A nanobody against a bacterial KTSC domain-containing protein, followed substitution by substitution

The target is a KTSC domain-containing protein from Bacteria, and the sequence shown may be only one domain of it.

Target sequence: MPSTVIRSYHYDRRRRALDIVFQSRRRYSYRDVPEETYEAMKAAFSKGEFFNRHIRDHFTFERTGAEPLSGL

The binder is a nanobody, numbered sequentially along the chain shown rather than by an antibody scheme.

Starting binder sequence: QVQLQESGGGLVQAGGSLRLSCAASGNISSSDAFGWYRQAPGKEREFVAAIFSGDITAYADSVKGRFTISRDNAKNTVYLQMNSLKPEDTAVYYCASPYRRYWGQGTQVTVSS

This is the structural model for those sequences.
């Protein structure tokens, strides 16, 4: 799985999709992430630890490659 | 595999306080997250508060400063302390797992003027 360091992230409230780019440059789009879960990740001191505990194994996802979704 | 049972609802006057409880049973972990949601007649169910591992919490803007979510892992129970209640808080309150969407049956809270 990805490193413990998140390089960037973006949340689409309409789609409930959380796009994450890790320090390893791997990219994932997590589906059906509730807004309250996203807000809690933003507030967490260690976003990587939060992701591993509350997101990684709790939502479906797709791997979107090495480039940002918006720059495909 | 997870059962959630809400209690503590009732009729309360505006400005009053109420504490809701959610007893969780079944296959649960102390690292699980829990949340409170509410649904008023004719409205969609809306987020109220959530608690995650490490006691990270999230609140809807409409309840910040008035409601507090907490948990007692020894009792597998999550609480919602509701202070400064308003008629707008009238709803059925549901306990749920925010990312698994398991739901309890709900408890009615009615706030009169």

Every structure described here, and every gain, loss or tie, is a computed estimate and not a laboratory measurement.

Trial 1 combined S31N + I56M + R101K, one substitution in each of the binder's three CDRs, in order. Basically, S31N + I56M + R101K pushed predicted binding upward, and the triple variant replaced the starting design as the incumbent. In CDR2, Ile56 had rested against the target's Ala40, Ala44 and Phe50; Met56 kept all three and added Ala43. In CDR1, Ser31 had lain against the target's Arg53, whereas Asn31 made only slight contact with Arg53 and His54. Residue 101 in CDR3 had no steady target contact before or after. The longer, flexible methionine probably suited this nonpolar patch, but the three substitutions were not separated, so none can be credited alone.

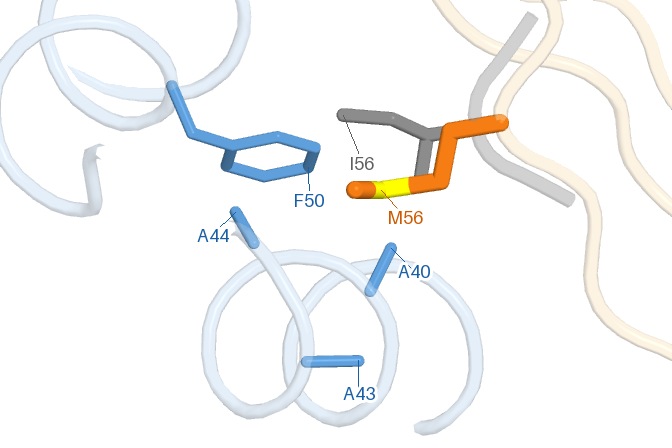
Close-up of I56M, with the old side chain in gray, the new one in orange and the target's Ala40, Ala43, Ala44 and Phe50 in blue. The close-ups each come from a single predicted structure, whose polar contacts are dashed; only those that persist from model to model count as bonds in the text.

Trial 2 made a single CDR3 substitution in the incumbent, Y99Q. Affinity class for Y99Q: compromised in the prediction, and by a wide margin, so the incumbent stayed. Tyr99 had lain against the target's Thr37, His54, His58 and Phe59, and its side chain had hydrogen-bonded to both the backbone and the side chain of His54. With Gln99 the modelling settled on no dependable placement, so the new contacts are unknown. Glutamine can still form hydrogen bonds but has no aromatic ring, and the loss of that ring is a likely reason for the drop.

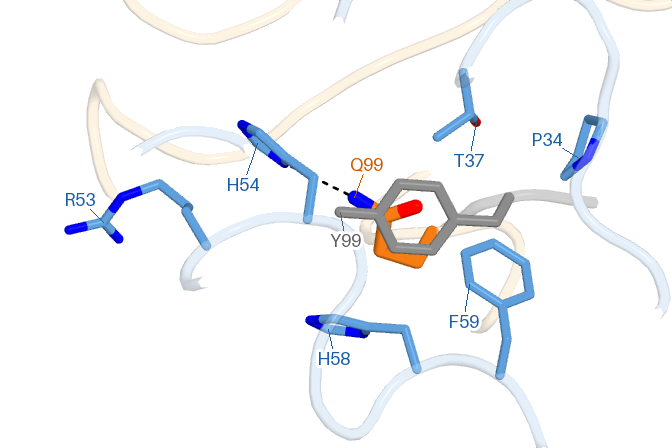
Close-up of Y99Q, with the target's Pro34, Thr37, Arg53, His54, His58 and Phe59.

Trial 3 joined N31Y in CDR1 to F52L and S53N in CDR2. Once N31Y + F52L + S53N was introduced, the binder became a much weaker binder by prediction, and the incumbent was kept. Phe52 had sat among the target's Thr37, Ala40, Phe50 and His54. Ser53 had hydrogen-bonded to His54 through both its backbone and its side chain, while Asn31 had touched Arg53 and His54 only lightly. The variant's interface could not be modelled reliably. Leucine is smaller than phenylalanine and lacks its ring, which may have left the space around Phe50 poorly filled, but the trial cannot say which substitution did the damage.

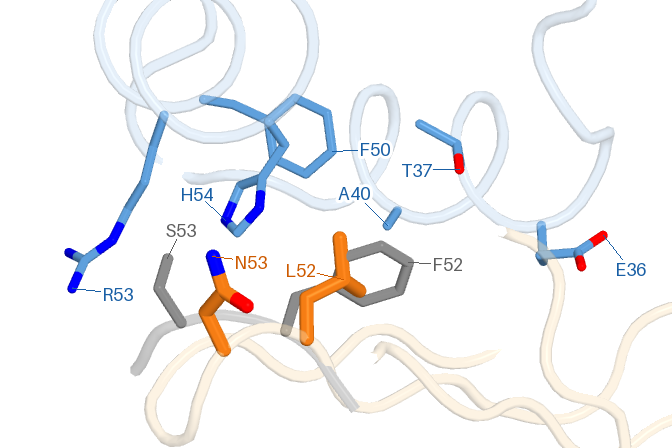
Close-up of F52L and S53N, with the target's Glu36, Thr37, Ala40, Phe50, Arg53 and His54.

Trial 4 changed one CDR2 residue, A58L. Basically, A58L pushed predicted binding upward, and it was carried forward into a new incumbent that also held Asn31, Met56 and Lys101. Ala58 had made only light contact with the target's Glu36. Leu58 lay against Glu36, Glu39 and Ala40 along the same helix. The larger nonpolar side chain probably covered more of the helix surface, and because this was a single substitution, the predicted gain belongs to it.

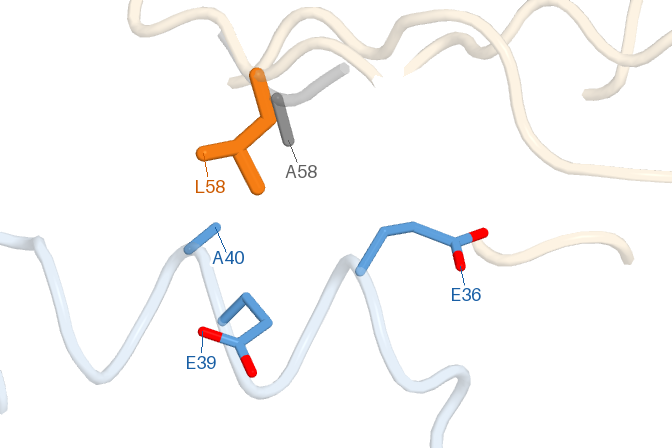
Close-up of A58L, with the target's Glu36, Glu39 and Ala40.

Trial 5 combined N31D in CDR1 with M56I and L58A in CDR2, the last two restoring the starting residues. Affinity class for N31D + M56I + L58A: heavily compromised, according to the prediction, and the incumbent remained. Asn31 had hydrogen-bonded to the target's Arg53, and Asp31 formed a salt bridge with it instead. Ile56, however, lost the Ala43 contact that Met56 had made, and Ala58 kept only a light touch on Glu36 where Leu58 had reached Glu39 and Ala40 as well. Elsewhere, the binder's Ser53 no longer lay against Arg53, nor Tyr99 against Thr37. The smaller nonpolar surface in CDR2 may have cost more than the new salt bridge returned, although the shares of the three substitutions are unknown.

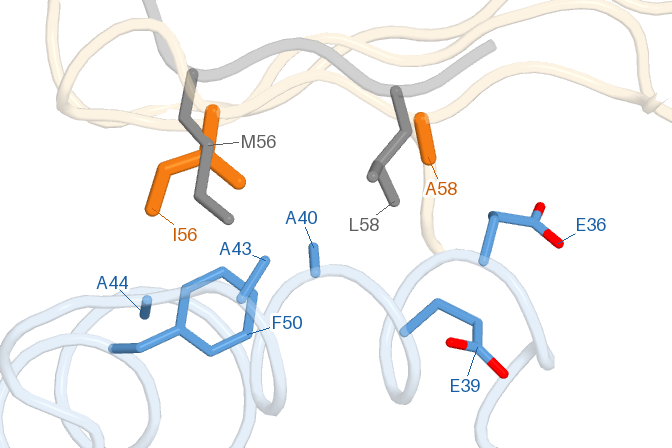
Close-up of M56I and L58A, with the target's Glu36, Glu39, Ala40, Ala43, Ala44 and Phe50.

Trial 6 placed S53P in CDR2 together with Y99L and R100G in CDR3. Once S53P + Y99L + R100G was introduced, the binder became, in the computed ranking, a far weaker binder, and the incumbent stood. Ser53 had held His54 by hydrogen bonds from backbone and side chain and had rested on Arg53. Tyr99 had covered Pro34, Thr37, His54, His58 and Phe59, with a hydrogen bond to His54. Arg100 had formed a salt bridge with the target's Glu36 and leaned on Pro34. No trustworthy arrangement emerged for the replacements. Glycine has no charge to pair with Glu36, which may be part of the loss, but three contacting residues changed at once.

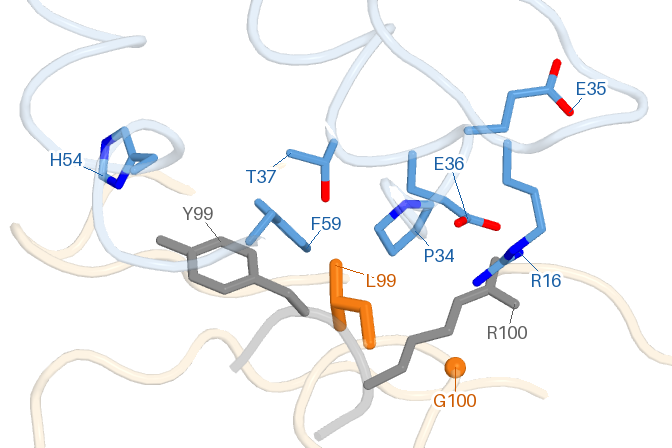
Close-up of Y99L and R100G, with the target's Arg16, Pro34, Glu35, Glu36, Thr37, His54 and Phe59.

Trial 7 changed three CDR2 positions, F52L + S53Y + L58D. Basically, F52L + S53Y + L58D pushed predicted binding steeply downward, leaving the incumbent in place. Phe52 had filled the space between Thr37, Ala40, Phe50 and His54, Ser53 had hydrogen-bonded to His54, and Leu58 had covered Glu36, Glu39 and Ala40. The variant's own contacts could not be resolved with any confidence. Asp58 would bring a negative charge towards two target glutamates, so repulsion is a plausible contributor, though the trial does not isolate it.

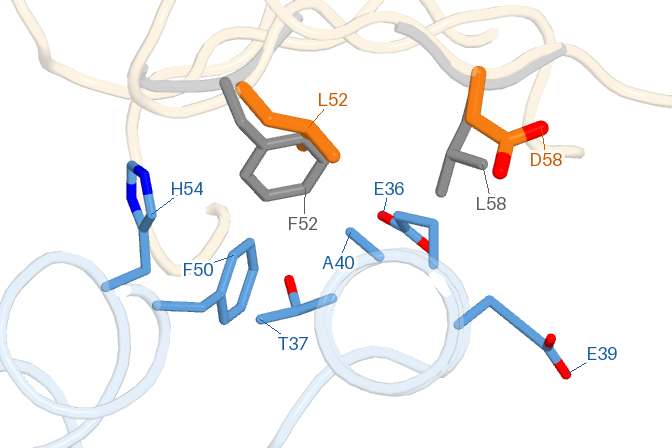
Close-up of F52L and L58D, the variant laid onto the earlier design's pose, with the target's Glu36, Thr37, Glu39, Ala40, Phe50 and His54.

Trial 8 joined F52L and L58H in CDR2 to R100H in CDR3. Affinity class for F52L + L58H + R100H: compromised, with a large predicted loss, and the incumbent was retained. The substitutions replaced the phenylalanine lying against Thr37, Ala40, Phe50 and His54, the leucine covering Glu36, Glu39 and Ala40, and the arginine in a salt bridge with Glu36. What the new side chains touched remained uncertain. Histidine is mostly uncharged at neutral pH, so His100 was probably a poorer partner for Glu36 than arginine, but the loss cannot be divided among the three.

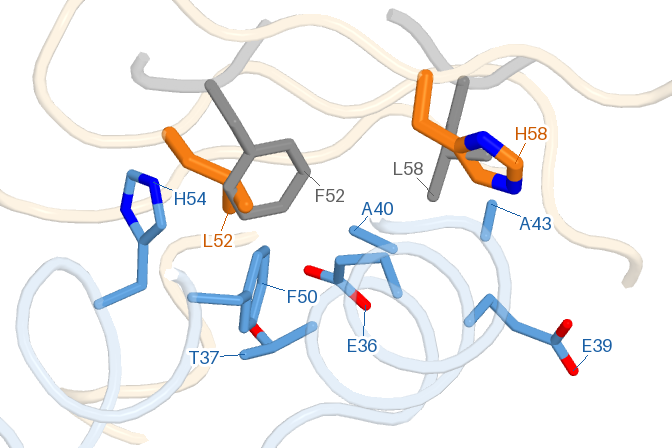
Close-up of F52L and L58H, with the target's Glu36, Thr37, Glu39, Ala40, Ala43, Phe50 and His54.

Trial 9 tested F52H alone in CDR2. Once F52H was introduced, the binder became a much weaker binder in the prediction, and the incumbent was unchanged. Phe52 had lain against the target's Thr37, Ala40, Phe50 and His54; for His52 the model gave no pose worth interpreting. Histidine is aromatic, but its ring is smaller and more polar than that of phenylalanine, which probably suits the surface of Ala40 and Phe50 less well. Here the predicted loss can be assigned to position 52 itself.

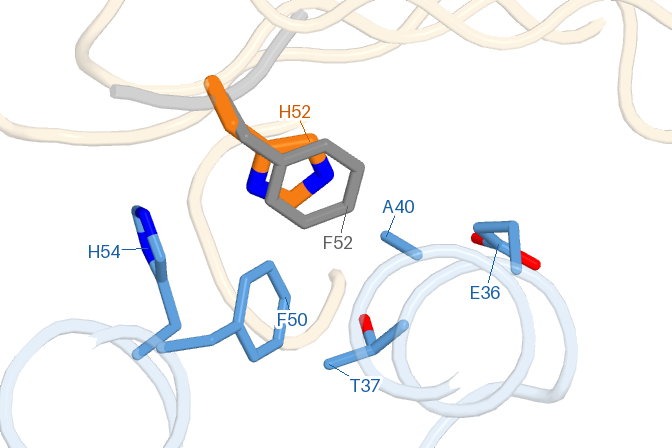
Close-up of F52H, the variant laid onto the earlier design's pose, with the target's Glu36, Thr37, Ala40, Phe50 and His54.

Trial 10 tested F52Y at the same CDR2 position. Basically, F52Y pushed predicted binding nowhere: the variant ranked about level with the incumbent, which therefore kept phenylalanine. Tyr52 preserved every contact of Phe52, with Thr37, Ala40, Phe50 and His54. Its side chain also gained hydrogen bonds to the backbone of Glu36 and Thr37 and to the side chain of Thr37. These brought no predicted net benefit, perhaps because the tyrosine hydroxyl had to give up water to form them.

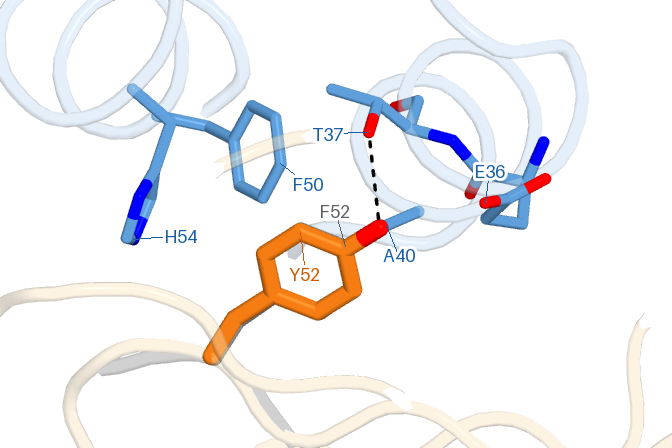
Close-up of F52Y, with the target's Glu36, Thr37, Ala40, Phe50 and His54.

Trial 11 returned to CDR3 with Y99D. Affinity class for Y99D: compromised, again by a large predicted margin, so the incumbent was kept. Tyr99 had spread across Pro34, Thr37, His54, His58 and Phe59 and hydrogen-bonded to His54. The contacts of Asp99 could not be established. Aspartate is small, charged and has no ring, so it probably could not cover this partly aromatic surface.

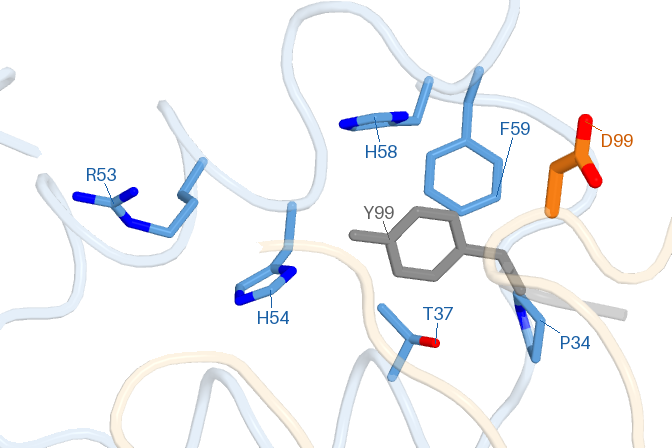
Close-up of Y99D, the variant laid onto the earlier design's pose, with the target's Pro34, Thr37, Arg53, His54, His58 and Phe59.

Trial 12 put one substitution in each CDR, N31D + F52L + Y99W. Once N31D + F52L + Y99W was introduced, the binder became a far weaker binder, as computed, and the incumbent held. Asn31 had hydrogen-bonded to Arg53, Phe52 had lain against Thr37, Ala40, Phe50 and His54, and Tyr99 had covered Pro34, Thr37, His54, His58 and Phe59 while hydrogen-bonding to His54. The variant's placement was too uncertain to read. Tryptophan is aromatic but bulkier than tyrosine and lacks its hydroxyl, so it may not have been an adequate substitute; F52L could equally have contributed.

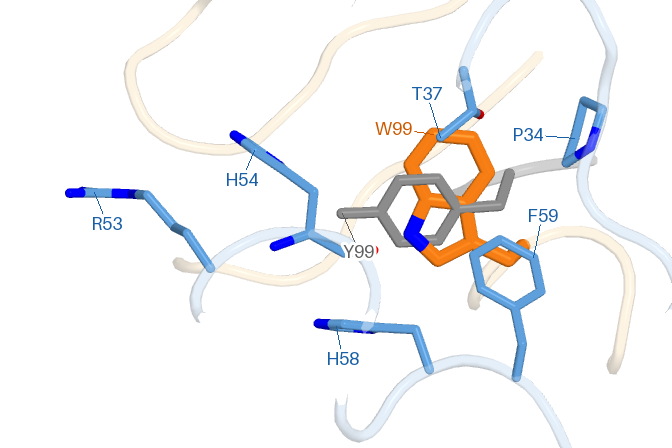
Close-up of Y99W, with the target's Pro34, Thr37, Arg53, His54, His58 and Phe59.

Trial 13 made one CDR1 substitution, N31S, which restored the starting residue. Basically, N31S pushed predicted binding upward, and the new incumbent carried Ser31 with Met56, Leu58 and Lys101. Asn31 had hydrogen-bonded to the target's Arg53, while Ser31 had no steady target contact. The contacts therefore do not explain the gain. They do suggest that the hydrogen bond from Asn31 was worth little overall.

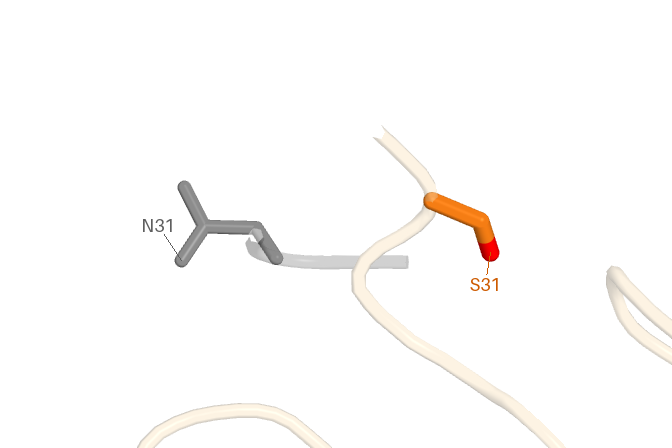
Close-up of N31S, the old binder laid onto the new pose, with no target residue close enough to be drawn.

Trial 14 changed three CDR2 residues, D55G + M56I + L58A. Affinity class for D55G + M56I + L58A: severely compromised in the prediction, and the incumbent stayed. Residue 55 had no steady target contact either before or after. Ile56 gave up the contact with Ala43, and Ala58 touched Glu36 only lightly where Leu58 had covered Glu36 and Glu39. Ser31 gained contact with Arg53, but Tyr99 lost Pro34 and Thr37. Reduced nonpolar coverage by residues 56 and 58 is a reasonable explanation, although a contribution from the more flexible glycine cannot be excluded.

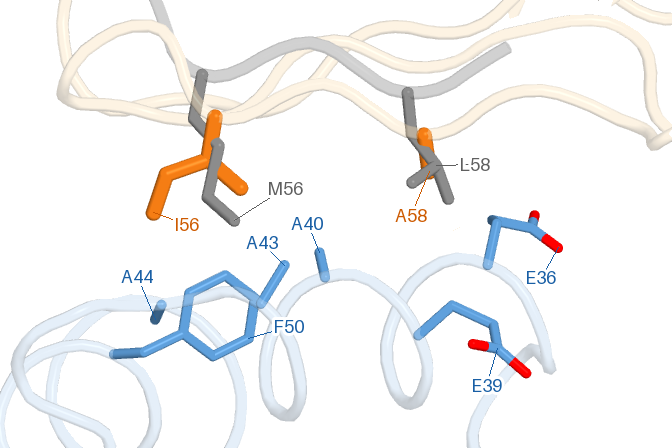
Close-up of M56I and L58A, with the target's Glu36, Glu39, Ala40, Ala43, Ala44 and Phe50.

Trial 15 combined F52W and L58Y in CDR2 with K101A in CDR3. Once F52W + L58Y + K101A was introduced, the binder became a much weaker binder by computation, and the incumbent was kept. Phe52 had occupied the space by Thr37, Ala40, Phe50 and His54, Leu58 had covered Glu36 and Glu39, and Lys101 had only grazed His58. The model offered no reliable picture of the replacements. Tryptophan may be too large for the space that phenylalanine filled, but the combination leaves that unproven.

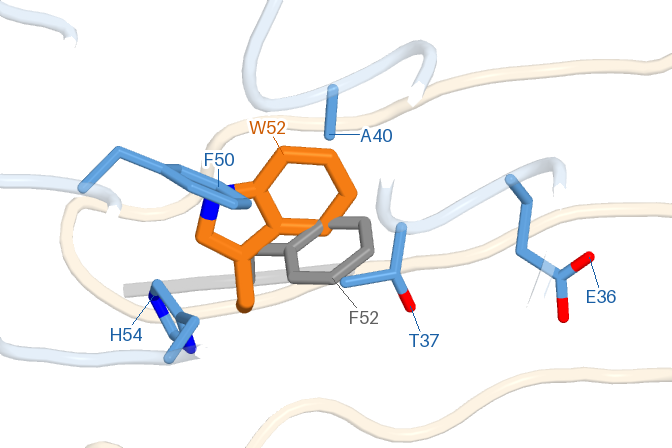
Close-up of F52W, the variant laid onto the earlier design's pose, with the target's Glu36, Thr37, Ala40, Phe50 and His54.

Trial 16 tested Y99R alone in CDR3. Basically, Y99R pushed predicted binding far downward, and the incumbent was not replaced. Tyr99 had lain against Pro34, Thr37, His54, His58 and Phe59, and its side chain had hydrogen-bonded to the backbone and side chain of His54. Arg99 had no dependable modelled position. Arginine is long and can hydrogen-bond, but it lacks an aromatic ring, as glutamine and aspartate did at this position.

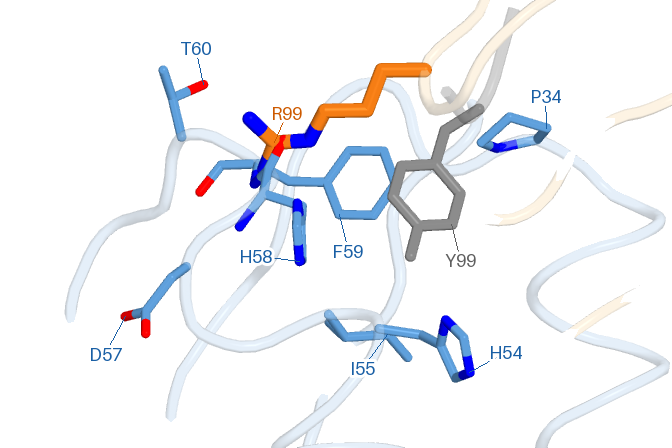
Close-up of Y99R, the variant laid onto the earlier design's pose, with the target's Pro34, His54, Ile55, Asp57, His58, Phe59 and Thr60.

Trial 17 tested the neighbouring CDR3 residue alone, with R100V. Affinity class for R100V: compromised, with a large loss predicted, and the incumbent remained. Arg100 had formed a salt bridge with the target's Glu36 and rested on Pro34, despite lying near the like-charged Arg16. Val100 could not be placed with confidence. Valine carries no charge, so losing the pairing with Glu36 probably outweighed any relief from the nearby Arg16.

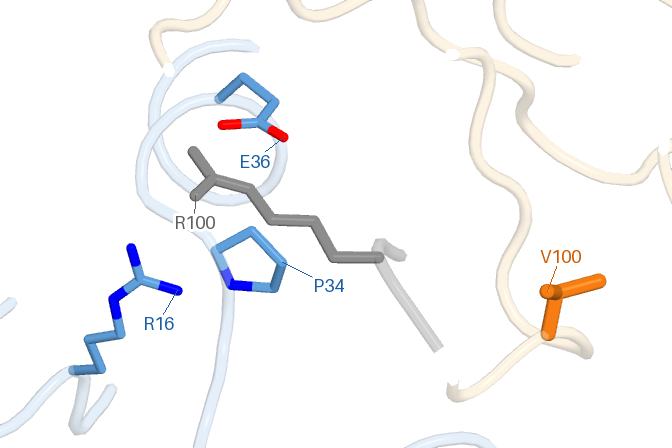
Close-up of R100V, the variant laid onto the earlier design's pose, with the target's Arg16, Pro34 and Glu36.

Trial 18 joined S53N in CDR2 to Y99F and R100L in CDR3. Once S53N + Y99F + R100L was introduced, the binder became a far weaker binder in the prediction, and the incumbent was kept. Ser53 had hydrogen-bonded to His54 and rested on Arg53, Tyr99 had covered Pro34, Thr37, His54, His58 and Phe59 with hydrogen bonds to His54, and Arg100 had paired with Glu36. The variant's contacts were not resolved. Leucine, like valine, cannot form the salt bridge, so Leu100 may account for much of the loss; whether Phe99 would be tolerated by itself remains open.

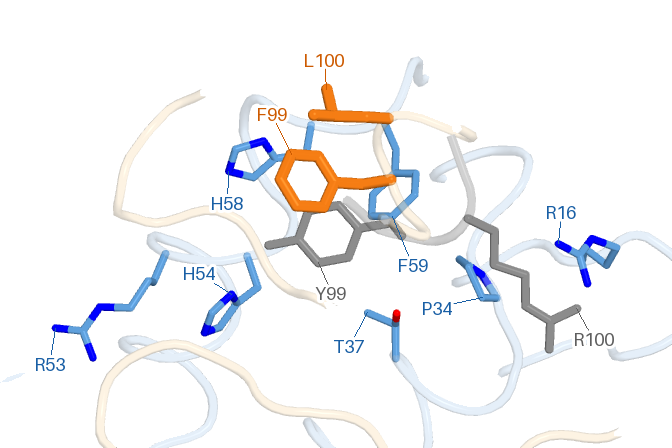
Close-up of Y99F and R100L, with the target's Arg16, Pro34, Thr37, Arg53, His54, His58 and Phe59.

The last incumbent, and so the best design overall, differed from the start by I56M + A58L + R101K and was predicted to bind far more strongly than it.

Final binder sequence: QVQLQESGGGLVQAGGSLRLSCAASGNISSSDAFGWYRQAPGKEREFVAAIFSGDMTLYADSVKGRFTISRDNAKNTVYLQMNSLKPEDTAVYYCASPYRKYWGQGTQVTVSS

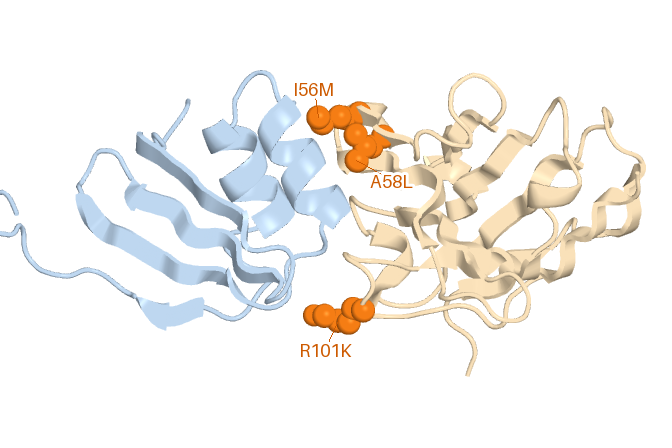
The whole final complex, with the target in pale blue, the binder in pale orange and the side chains that differ from the start as orange spheres.

What this target wants from a binder, as far as the predictions show, is a mostly nonpolar CDR2 set against its helices and a CDR3 that supplies one aromatic and one positively charged side chain. At position 52 they favor phenylalanine or tyrosine, which ranked about equally, beside Thr37, Ala40, Phe50 and His54. Histidine there was predicted to be costly on its own, while leucine and tryptophan failed only in combinations and remain less certain. At position 58 they favor leucine over alanine against Glu36 and Glu39; aspartate, histidine and tyrosine appeared only in losing combinations, and a negative charge beside those glutamates seems unwise. Methionine at 56 fits the patch of Ala40, Ala43, Ala44 and Phe50, but it was never tested apart from other changes.

In CDR3, the predictions favor keeping Tyr99 against Pro34, Thr37, His54, His58 and Phe59. Glutamine, aspartate and arginine each failed there alone, whereas leucine, tryptophan and phenylalanine were tried only alongside other substitutions. Arg100 is best kept as a positive partner for Glu36, since valine alone was predicted to lose heavily. Ser53, with its hydrogen bonds to His54, also looks worth keeping, though every change to it came in company. At position 31, serine was favored over asparagine for reasons the contacts do not show, and an added contact with Arg53 there was no guarantee of a gain. The value of lysine at 101 is unresolved. Above all, the predictions advise against trading the aromatic side chain at 99 or the positive charge at 100 for a merely polar or merely nonpolar replacement.